The starting design was a nanobody modeled against a methyltransferase FkbM domain-containing protein from Bacteroidota, with all three of its CDR loops and part of its framework touching the target.

Target sequence: MINFIKITLRYYYKFGLTGILLSIKLLFIKNNLFVPNIKYPISLRKDTSDLATFHQMFNKEEYNINLDFIPKNIIDLGANIGLGAIYFSNRYPAAHIFCVEIEQSNYKLLKRNISFYENISSTMKAIYNINNQKVNIVDKGYGEWGYMIESEKKLKENMNLKGSISTITIDEIMKILNVKKIDILKIDIEGAEHELFKNNYDTWLPNTRCLIIELHDRMRNRSSQNFFKAISKYDFSYSHQGENLVFINNKKL

Starting design: EVQLVESGGGVVQPGGSLRLSCAASGFSLSNSYSYWYRQAAGIERELIASIPMSGSTWYVDSVKGRFTISRDNSENTMYLQMNSLRAEDTGLYYCTAFATPKVNGVNKILEYWGQGTLVTVSS

The predicted pose of the binder on its target:
Amino acid sequence: MINFIKITLRYYYKFGLTGILLSIKLLFIKNNLFVPNIKYPISLRKDTSDLATFHQMFNKEEYNINLDFIPKNIIDLGANIGLGAIYFSNRYPAAHIFCVEIEQSNYKLLKRNISFYENISSTMKAIYNINNQKVNIVDKGYGEWGYMIESEKKLKENMNLKGSISTITIDEIMKILNVKKIDILKIDIEGAEHELFKNNYDTWLPNTRCLIIELHDRMRNRSSQNFFKAISKYDFSYSHQGENLVFINNKKL
Amino acid sequence: EVQLVESGGGVVQPGGSLRLSCAASGFSLSNSYSYWYRQAAGIERELIASIPMSGSTWYVDSVKGRFTISRDNSENTMYLQMNSLRAEDTGLYYCTAFATPKVNGVNKILEYWGQGTLVTVSS
């Protein structure tokens, strides 16, 4: 009750009476939702975390950051169902947003949600520090779900394989986008930060203007330590917003 | 001047407990990602625990369930409560943090280390 009232009041302050209507519609309707100032409709899955993610993006606006430049290219790692990419597309209509999502159910809805947007593209791959490598998704066996990326050469006998997927690097995404700098890099990849920041980041990290990251040490040991060792090599300013750490590059790019 | 100062180390019997403290000055631990490391003689430093700004802690398997990392923002101090100590826990314990002090008017992301505090577990 109190949480619903707070959410409804925030939508009212944003959109007036239309915001109240949106808040009421979200109780009953999950397909083809029209959000004020969002160009195309959005679909959510019933009885999932999708509604909470919707409010984080469009009610709390967790990606509403103050930049002294207009972003032209945005990379969304861990794009989930595409709500972050849609937020960026509508806030920065001249930008191109490239999405990476590893989870198939999320990716299917991601593609539907972005289907009307000419400036959003996506791939279903594992973000990694080595490009185009076949890797295995492994069950850890202790009731934890997380992917463990192993080459076929290093599989252990007691691992429970859940499938395989190809990797992609940030450098390869930059080649696809034909860019030498990244205006916004968003990272929320459930522990794969460990590998991403272990090595091979010096070609893209110092060329990133704004980094938005959520870290997951509980999913993968040393993820935050790898990240902070990497980013501290360069001149970034730090803040946080919601659950995200926000880093702004002090180097003029 | 930024400092991390550990205290609370000492000699303890197997099965005993110690509480290590890491007092910070010159920056706020509430705005940092903080860690405990340990180093046994002749071995590389081992990361054993972390505490993020959000408070969701992590532990290496060898200490999980026995050690607890915590932070008291009003005291600007991080703690490591060590219970059920074993001989293999003997070593020099360091606190570390990544924080963003202003250096010459510019925010920098820097890694800070304490001097270490010695823990000896022996009968």

All structures and binding outcomes here were computed predictions, not measurements.

In the binder's CDR1, Tyr33 lay against target Leu215, Ser224, Phe228 and Leu245, and Tyr35 hydrogen-bonded to the helix carrying Gln225. CDR2 reached target Asp217 and Tyr238, while CDR3 covered the stretch from Phe228 to Ser232 and the strand residues Tyr238 and Phe247. Throughout, residues numbered above 200 belong to the target and the rest to the binder.

Round 1 tested Tyr35Val+Phe98Tyr+Val106Tyr+Asn107Arg. Tyr35 had hydrogen-bonded to target Ser224 and the Gln225 backbone, Phe98 had rested on Phe228 and Lys229, and Val106 and Asn107 had grazed the area around Asp235 and Asn250. Predicted binding moved downward from the start. No reliable pose emerged, and no single substitution could be blamed.

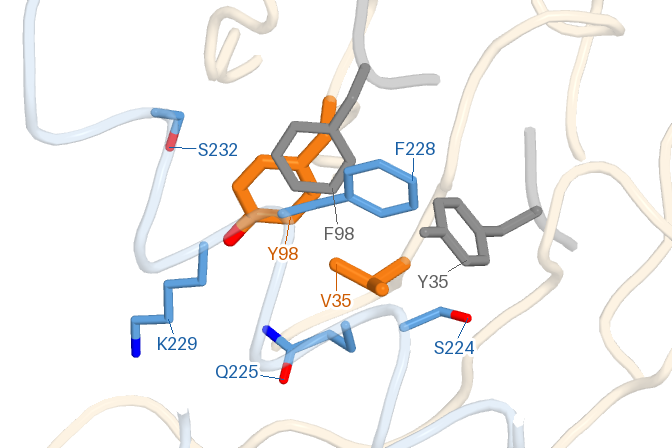
Phe98Tyr and Tyr35Val near target Ser224, Gln225, Phe228 and Lys229, with old side chains gray, new ones orange and target residues blue. Throughout, dashed lines are the polar contacts of just the one model drawn; the text follows the consensus of the predictions, so the two can differ.

Round 2 made Ser50His+Val106Asn, replacing a CDR2 serine hydrogen-bonded to target Asp217 and the lightly engaged CDR3 valine. The models indicated a probable impairment relative to the start. The variant could not be placed confidently; histidine may have been too large to preserve the serine's bond.

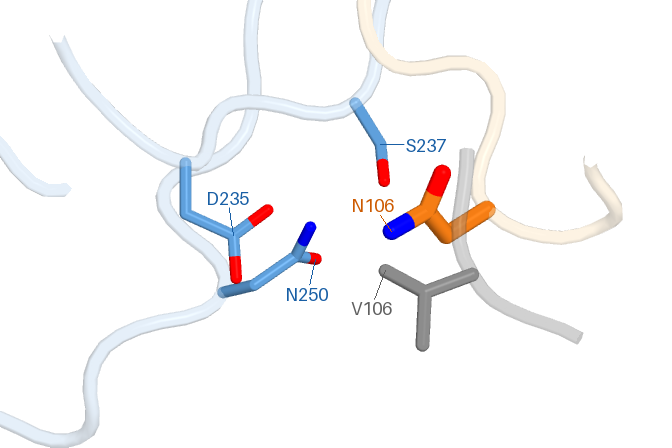
Val106Asn beside target Asp235, Ser237 and Asn250.

Round 3 introduced Pro52Ser at a CDR2 position without steady target contact. Predicted recognition was poorer than in the starting design. The pose was uncertain, and contacts did not explain the decline.

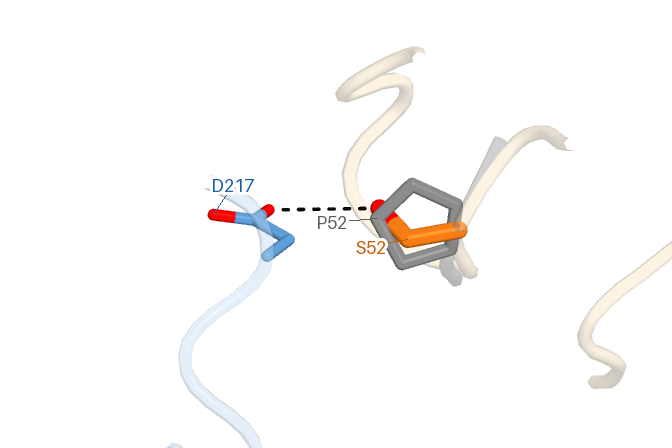
Pro52Ser with target Asp217.

Round 4 tried Ile109Tyr in CDR3, where isoleucine had nestled against target Ile231, Ser232 and Phe247. It produced weaker predicted binding than the start. No dependable pose was found, and this largely hydrophobic patch may have lacked room for a ring.

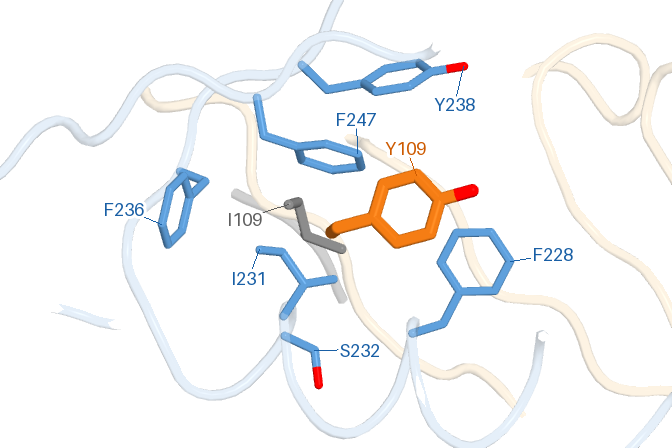
Ile109Tyr among target Phe228, Ile231, Tyr238 and Phe247.

Round 5 combined Tyr33Ile+Pro52Ser+Trp58Tyr+Val106Lys. Tyr33 had covered the patch around target Phe228, Trp58 had lain on Asp217 and Asn221, and the other two had made little contact. Predicted binding moved upward from the start, and this variant became the current lead. The pose shifted: Ile33 met Phe228, Ser52 brushed Asn221, Tyr58 lay on Arg222, and Lys106 contacted Ser237 and hydrogen-bonded to Asn250. Tyr35 lost its hydrogen bonds, while Tyr37 gained one to Lys229 and Asn107 paired backbone to backbone with Tyr238. That strand pairing may have helped, although no substitution could be credited alone.

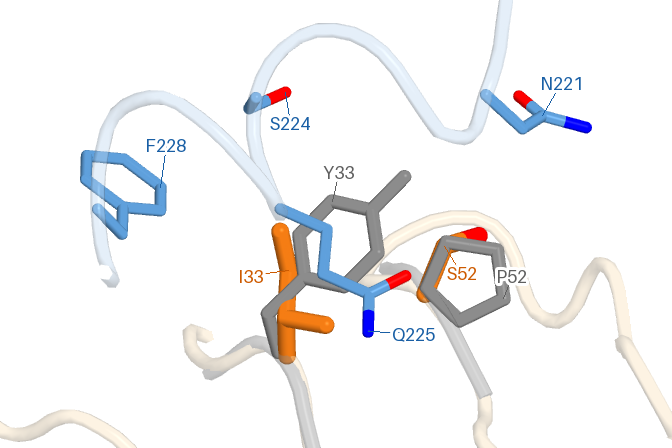
Tyr33Ile and Pro52Ser near target Asn221, Gln225 and Phe228, with the old binder laid onto the new pose.

Round 6 made Tyr35Leu, at a CDR1 tyrosine that now only leaned on target Gln225. The prediction was a large improvement, and the variant became the current lead. Leu35 kept that contact, Ile33 and Ser50 also engaged Gln225, and Ile109 reached Ile231, although the bonds to Lys229 and Asn250 gained in round 5 disappeared. With the tyrosine no longer hydrogen-bonding, a smaller hydrophobic side chain probably let the helix settle closer.

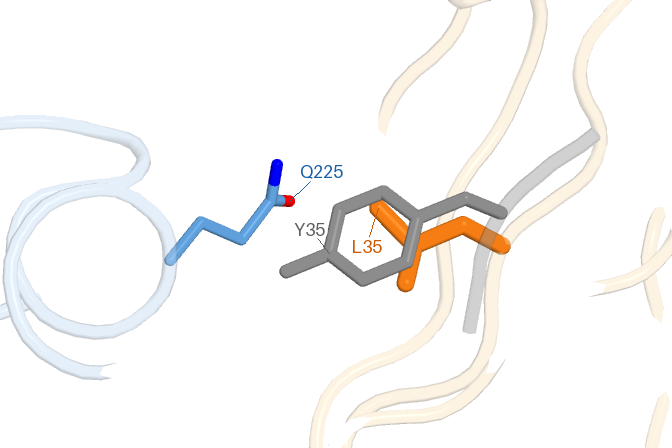
Tyr35Leu against target Gln225.

Round 7 tested Asn107Ala. Besides pairing backbones with target Tyr238, the asparagine had packed against it and made a further hydrogen bond to its main chain. Predicted recognition was far poorer than in the current lead. No reliable pose remained, suggesting that the polar side chain helped hold CDR3 along the strand.

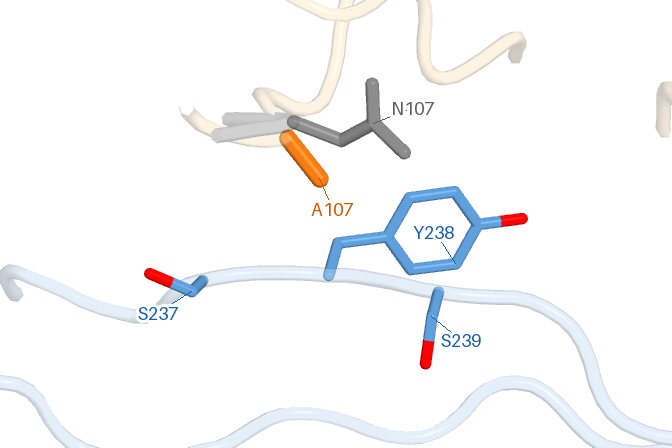
Asn107Ala beside target Ser237, Tyr238 and Ser239.

Round 8 introduced Ile109Val, shortening a side chain seated among target Phe228, Ile231, Tyr238 and Phe247. The result was weaker modeled binding than in the current lead. Valine touched the same residues, but neighboring Lys108 lost its hydrogen bond to the Phe236 backbone. The smaller residue probably filled the pocket less completely.

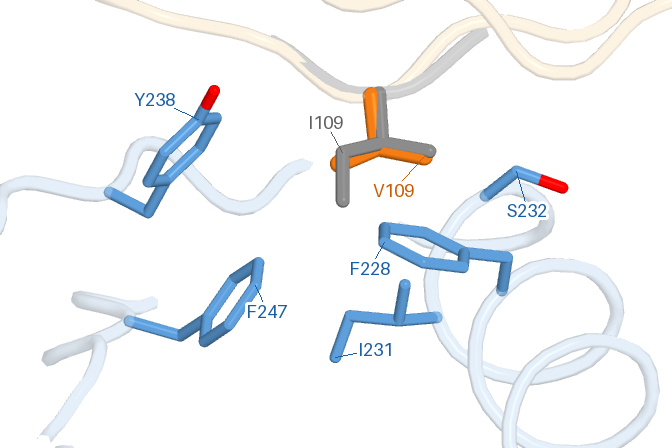
Ile109Val among target Phe228, Ile231, Tyr238 and Phe247.

Round 9 placed Ile109Trp in the same hydrophobic pocket. Predicted binding fell far below that of the current lead. The variant had no trustworthy pose, consistent with crowding by an aromatic ring, as inferred for tyrosine.

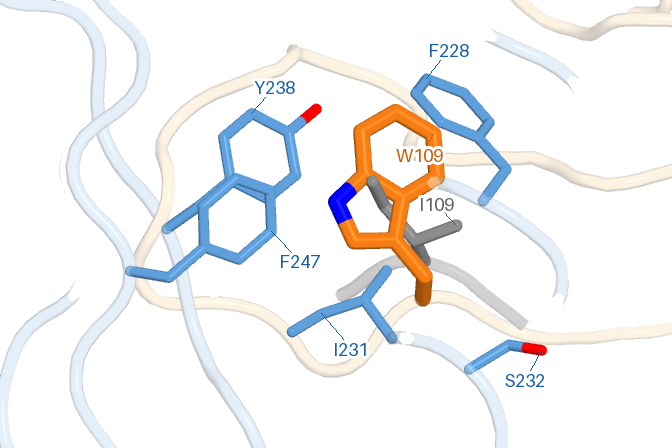
Ile109Trp laid onto the earlier pose, near target Phe228, Ile231, Tyr238 and Phe247.

Round 10 combined Asn107Ser+Lys108Phe+Ile109Val+Glu111Asp. Asn107 had held target Tyr238, Ile109 had occupied the pocket, Lys108 had engaged Phe236 and formed a salt bridge with Asp235, and Glu111 had formed another with Lys229. The models indicated a severe impairment against the current lead. No pose was convincing, plausibly because several CDR3 anchors changed together.

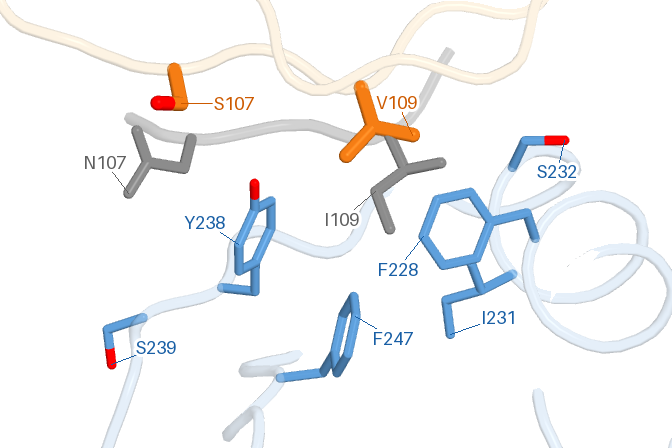
Ile109Val and Asn107Ser laid onto the earlier pose, near target Ile231, Tyr238 and Phe247.

Round 11 made Ile33Tyr+Thr100Phe. Ile33 had touched target Ser224, Gln225 and Phe228, and Thr100 had touched Tyr238. Predicted recognition improved, and the variant became the current lead. Tyr33 lay against Gln225 and Phe228, and Phe100 also met Phe228, which Met53 no longer contacted. Aromatic packing around that target phenylalanine was a likely reason, though neither substitution was tested alone.

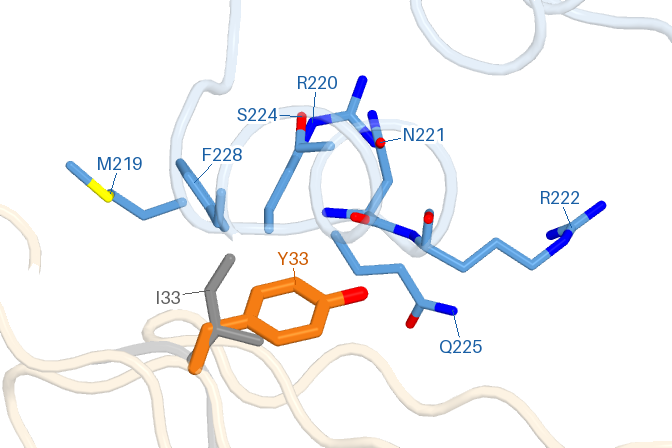
Ile33Tyr near target Ser224, Gln225 and Phe228.

Round 12 tried Ser52Trp, where serine had only brushed target Met219. Expected binding was essentially unaltered, and the current lead was retained. Tryptophan reached Ser224 and Phe228, so added contact did not by itself bring a gain.

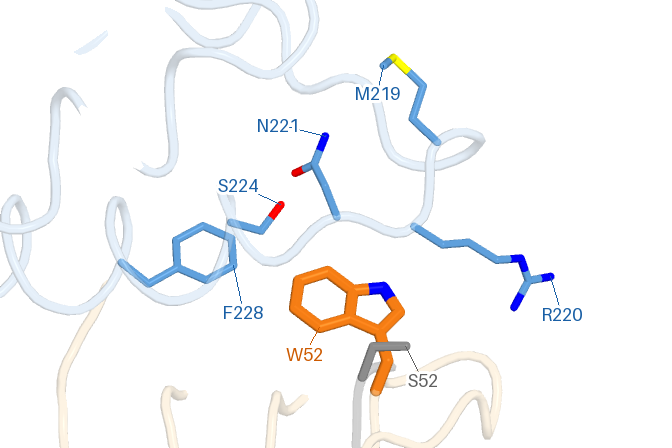
Ser52Trp near target Met219, Ser224 and Phe228.

Round 13 introduced Ser54Asp at another CDR2 serine skimming target Met219. Predicted binding showed no clear movement, leaving the current lead in place. Aspartate found no steady partner, as might be expected at the edge of an interface.

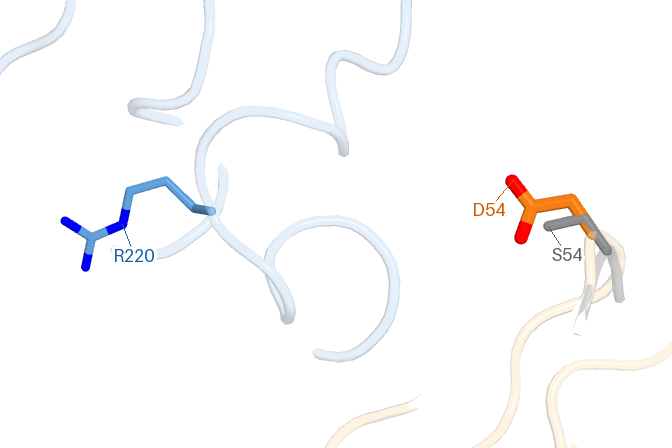
Ser54Asp with target Arg220.

Round 14 tested Tyr58Gly+Phe100Leu+Lys106Ile+Lys108His. The first three residues had rested on target Arg222, Phe228 and Ser237, respectively, and Lys108 had engaged Asp235, Phe236 and Ser237. A large impairment was predicted relative to the current lead. The pose was unresolved; loss of the lysine's salt bridge and of aromatic packing could both have contributed.

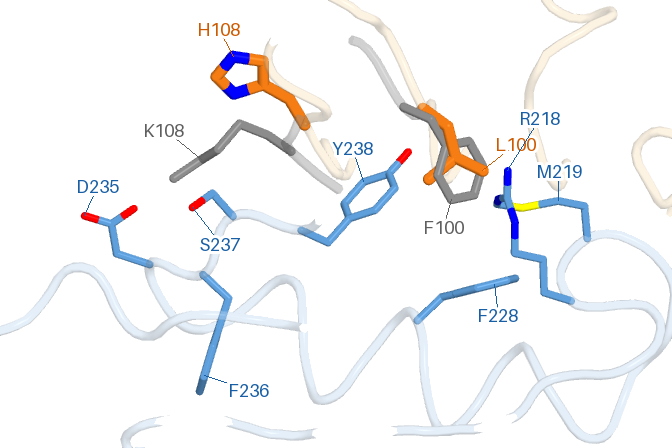
Lys108His and Phe100Leu laid onto the earlier pose, near target Phe228, Asp235 and Phe236.

Round 15 combined Met53Leu+Ser54Gly+Leu110Tyr+Glu111Ala. Met53 and Ser54 had grazed target Met219, Leu110 had grazed Ser232, and Glu111 had paired with Lys229. Predicted recognition about equaled that of the current lead, which was kept. Leu53 and Gly54 made no steady contact, and Tyr110 and Ala111 only skimmed Ser232. The salt bridge appeared dispensable here, although a new contact between framework Leu47 and Gln225 may have compensated.

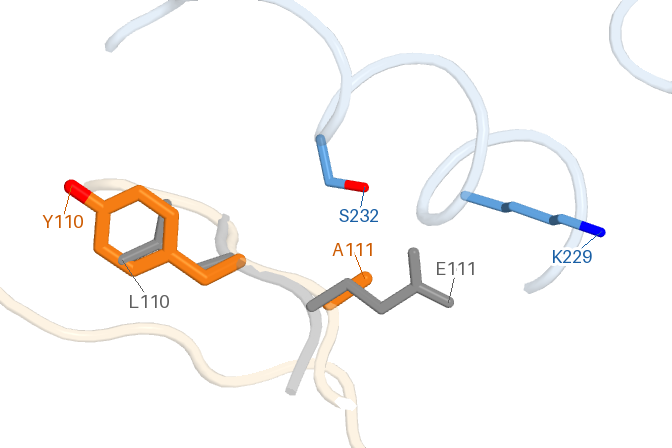
Glu111Ala and Leu110Tyr beside target Lys229 and Ser232.

Round 16 made Ser54Glu+Phe98Met+Lys108Trp+Glu111Gln. Ser54 had bordered target Met219, Phe98 had covered Phe228 and Lys229, and Lys108 and Glu111 had bridged to Asp235 and Lys229. This produced far weaker predicted binding than in the current lead. No reliable pose emerged. Because positions 54 and 111 had tolerated other changes, Lys108Trp and Phe98Met were the likelier causes.

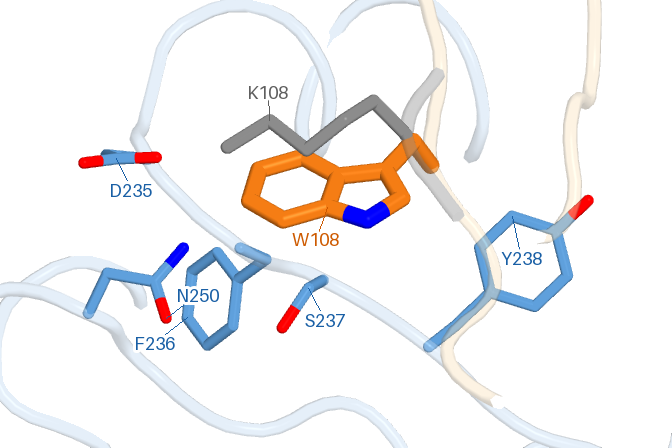
Lys108Trp laid onto the earlier pose, near target Asp235, Phe236 and Ser237.

The best design overall was the round 11 variant, which differed from the start by Tyr35Leu+Pro52Ser+Trp58Tyr+Thr100Phe+Val106Lys. Its predicted binding was far better than that of the start, and its interface was modeled with moderate confidence.

Final design: EVQLVESGGGVVQPGGSLRLSCAASGFSLSNSYSLWYRQAAGIERELIASISMSGSTYYVDSVKGRFTISRDNSENTMYLQMNSLRAEDTGLYYCTAFAFPKVNGKNKILEYWGQGTLVTVSS

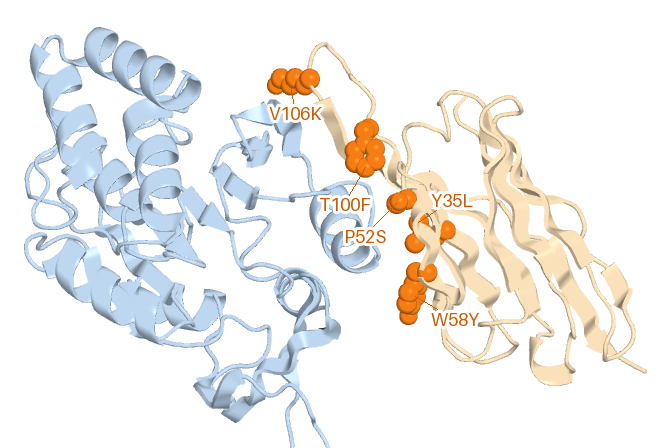
The final complex, with the target pale blue, the binder pale orange and side chains that differ from the start as orange spheres.

On the target helix, the predictions favored a compact leucine at binder position 35 against Gln225, and aromatic residues at 33, 98 and 100 around Phe228, with Tyr58 resting on nearby Arg222. Along the strand, they favored asparagine at 107 to hydrogen-bond with Tyr238, and isoleucine at 109 to fill the hydrophobic pocket, where valine seemed too small and aromatic rings too large. Lysine at 108, facing Asp235, also appeared worth keeping, although the evidence for it, as for the aromatics around Phe228, came only from combined substitutions. Changes at 53, 54, 110 and 111 could be tolerated but brought no predicted gain. The models chiefly disfavored trimming Asn107, resizing Ile109 and replacing several CDR3 anchors at once.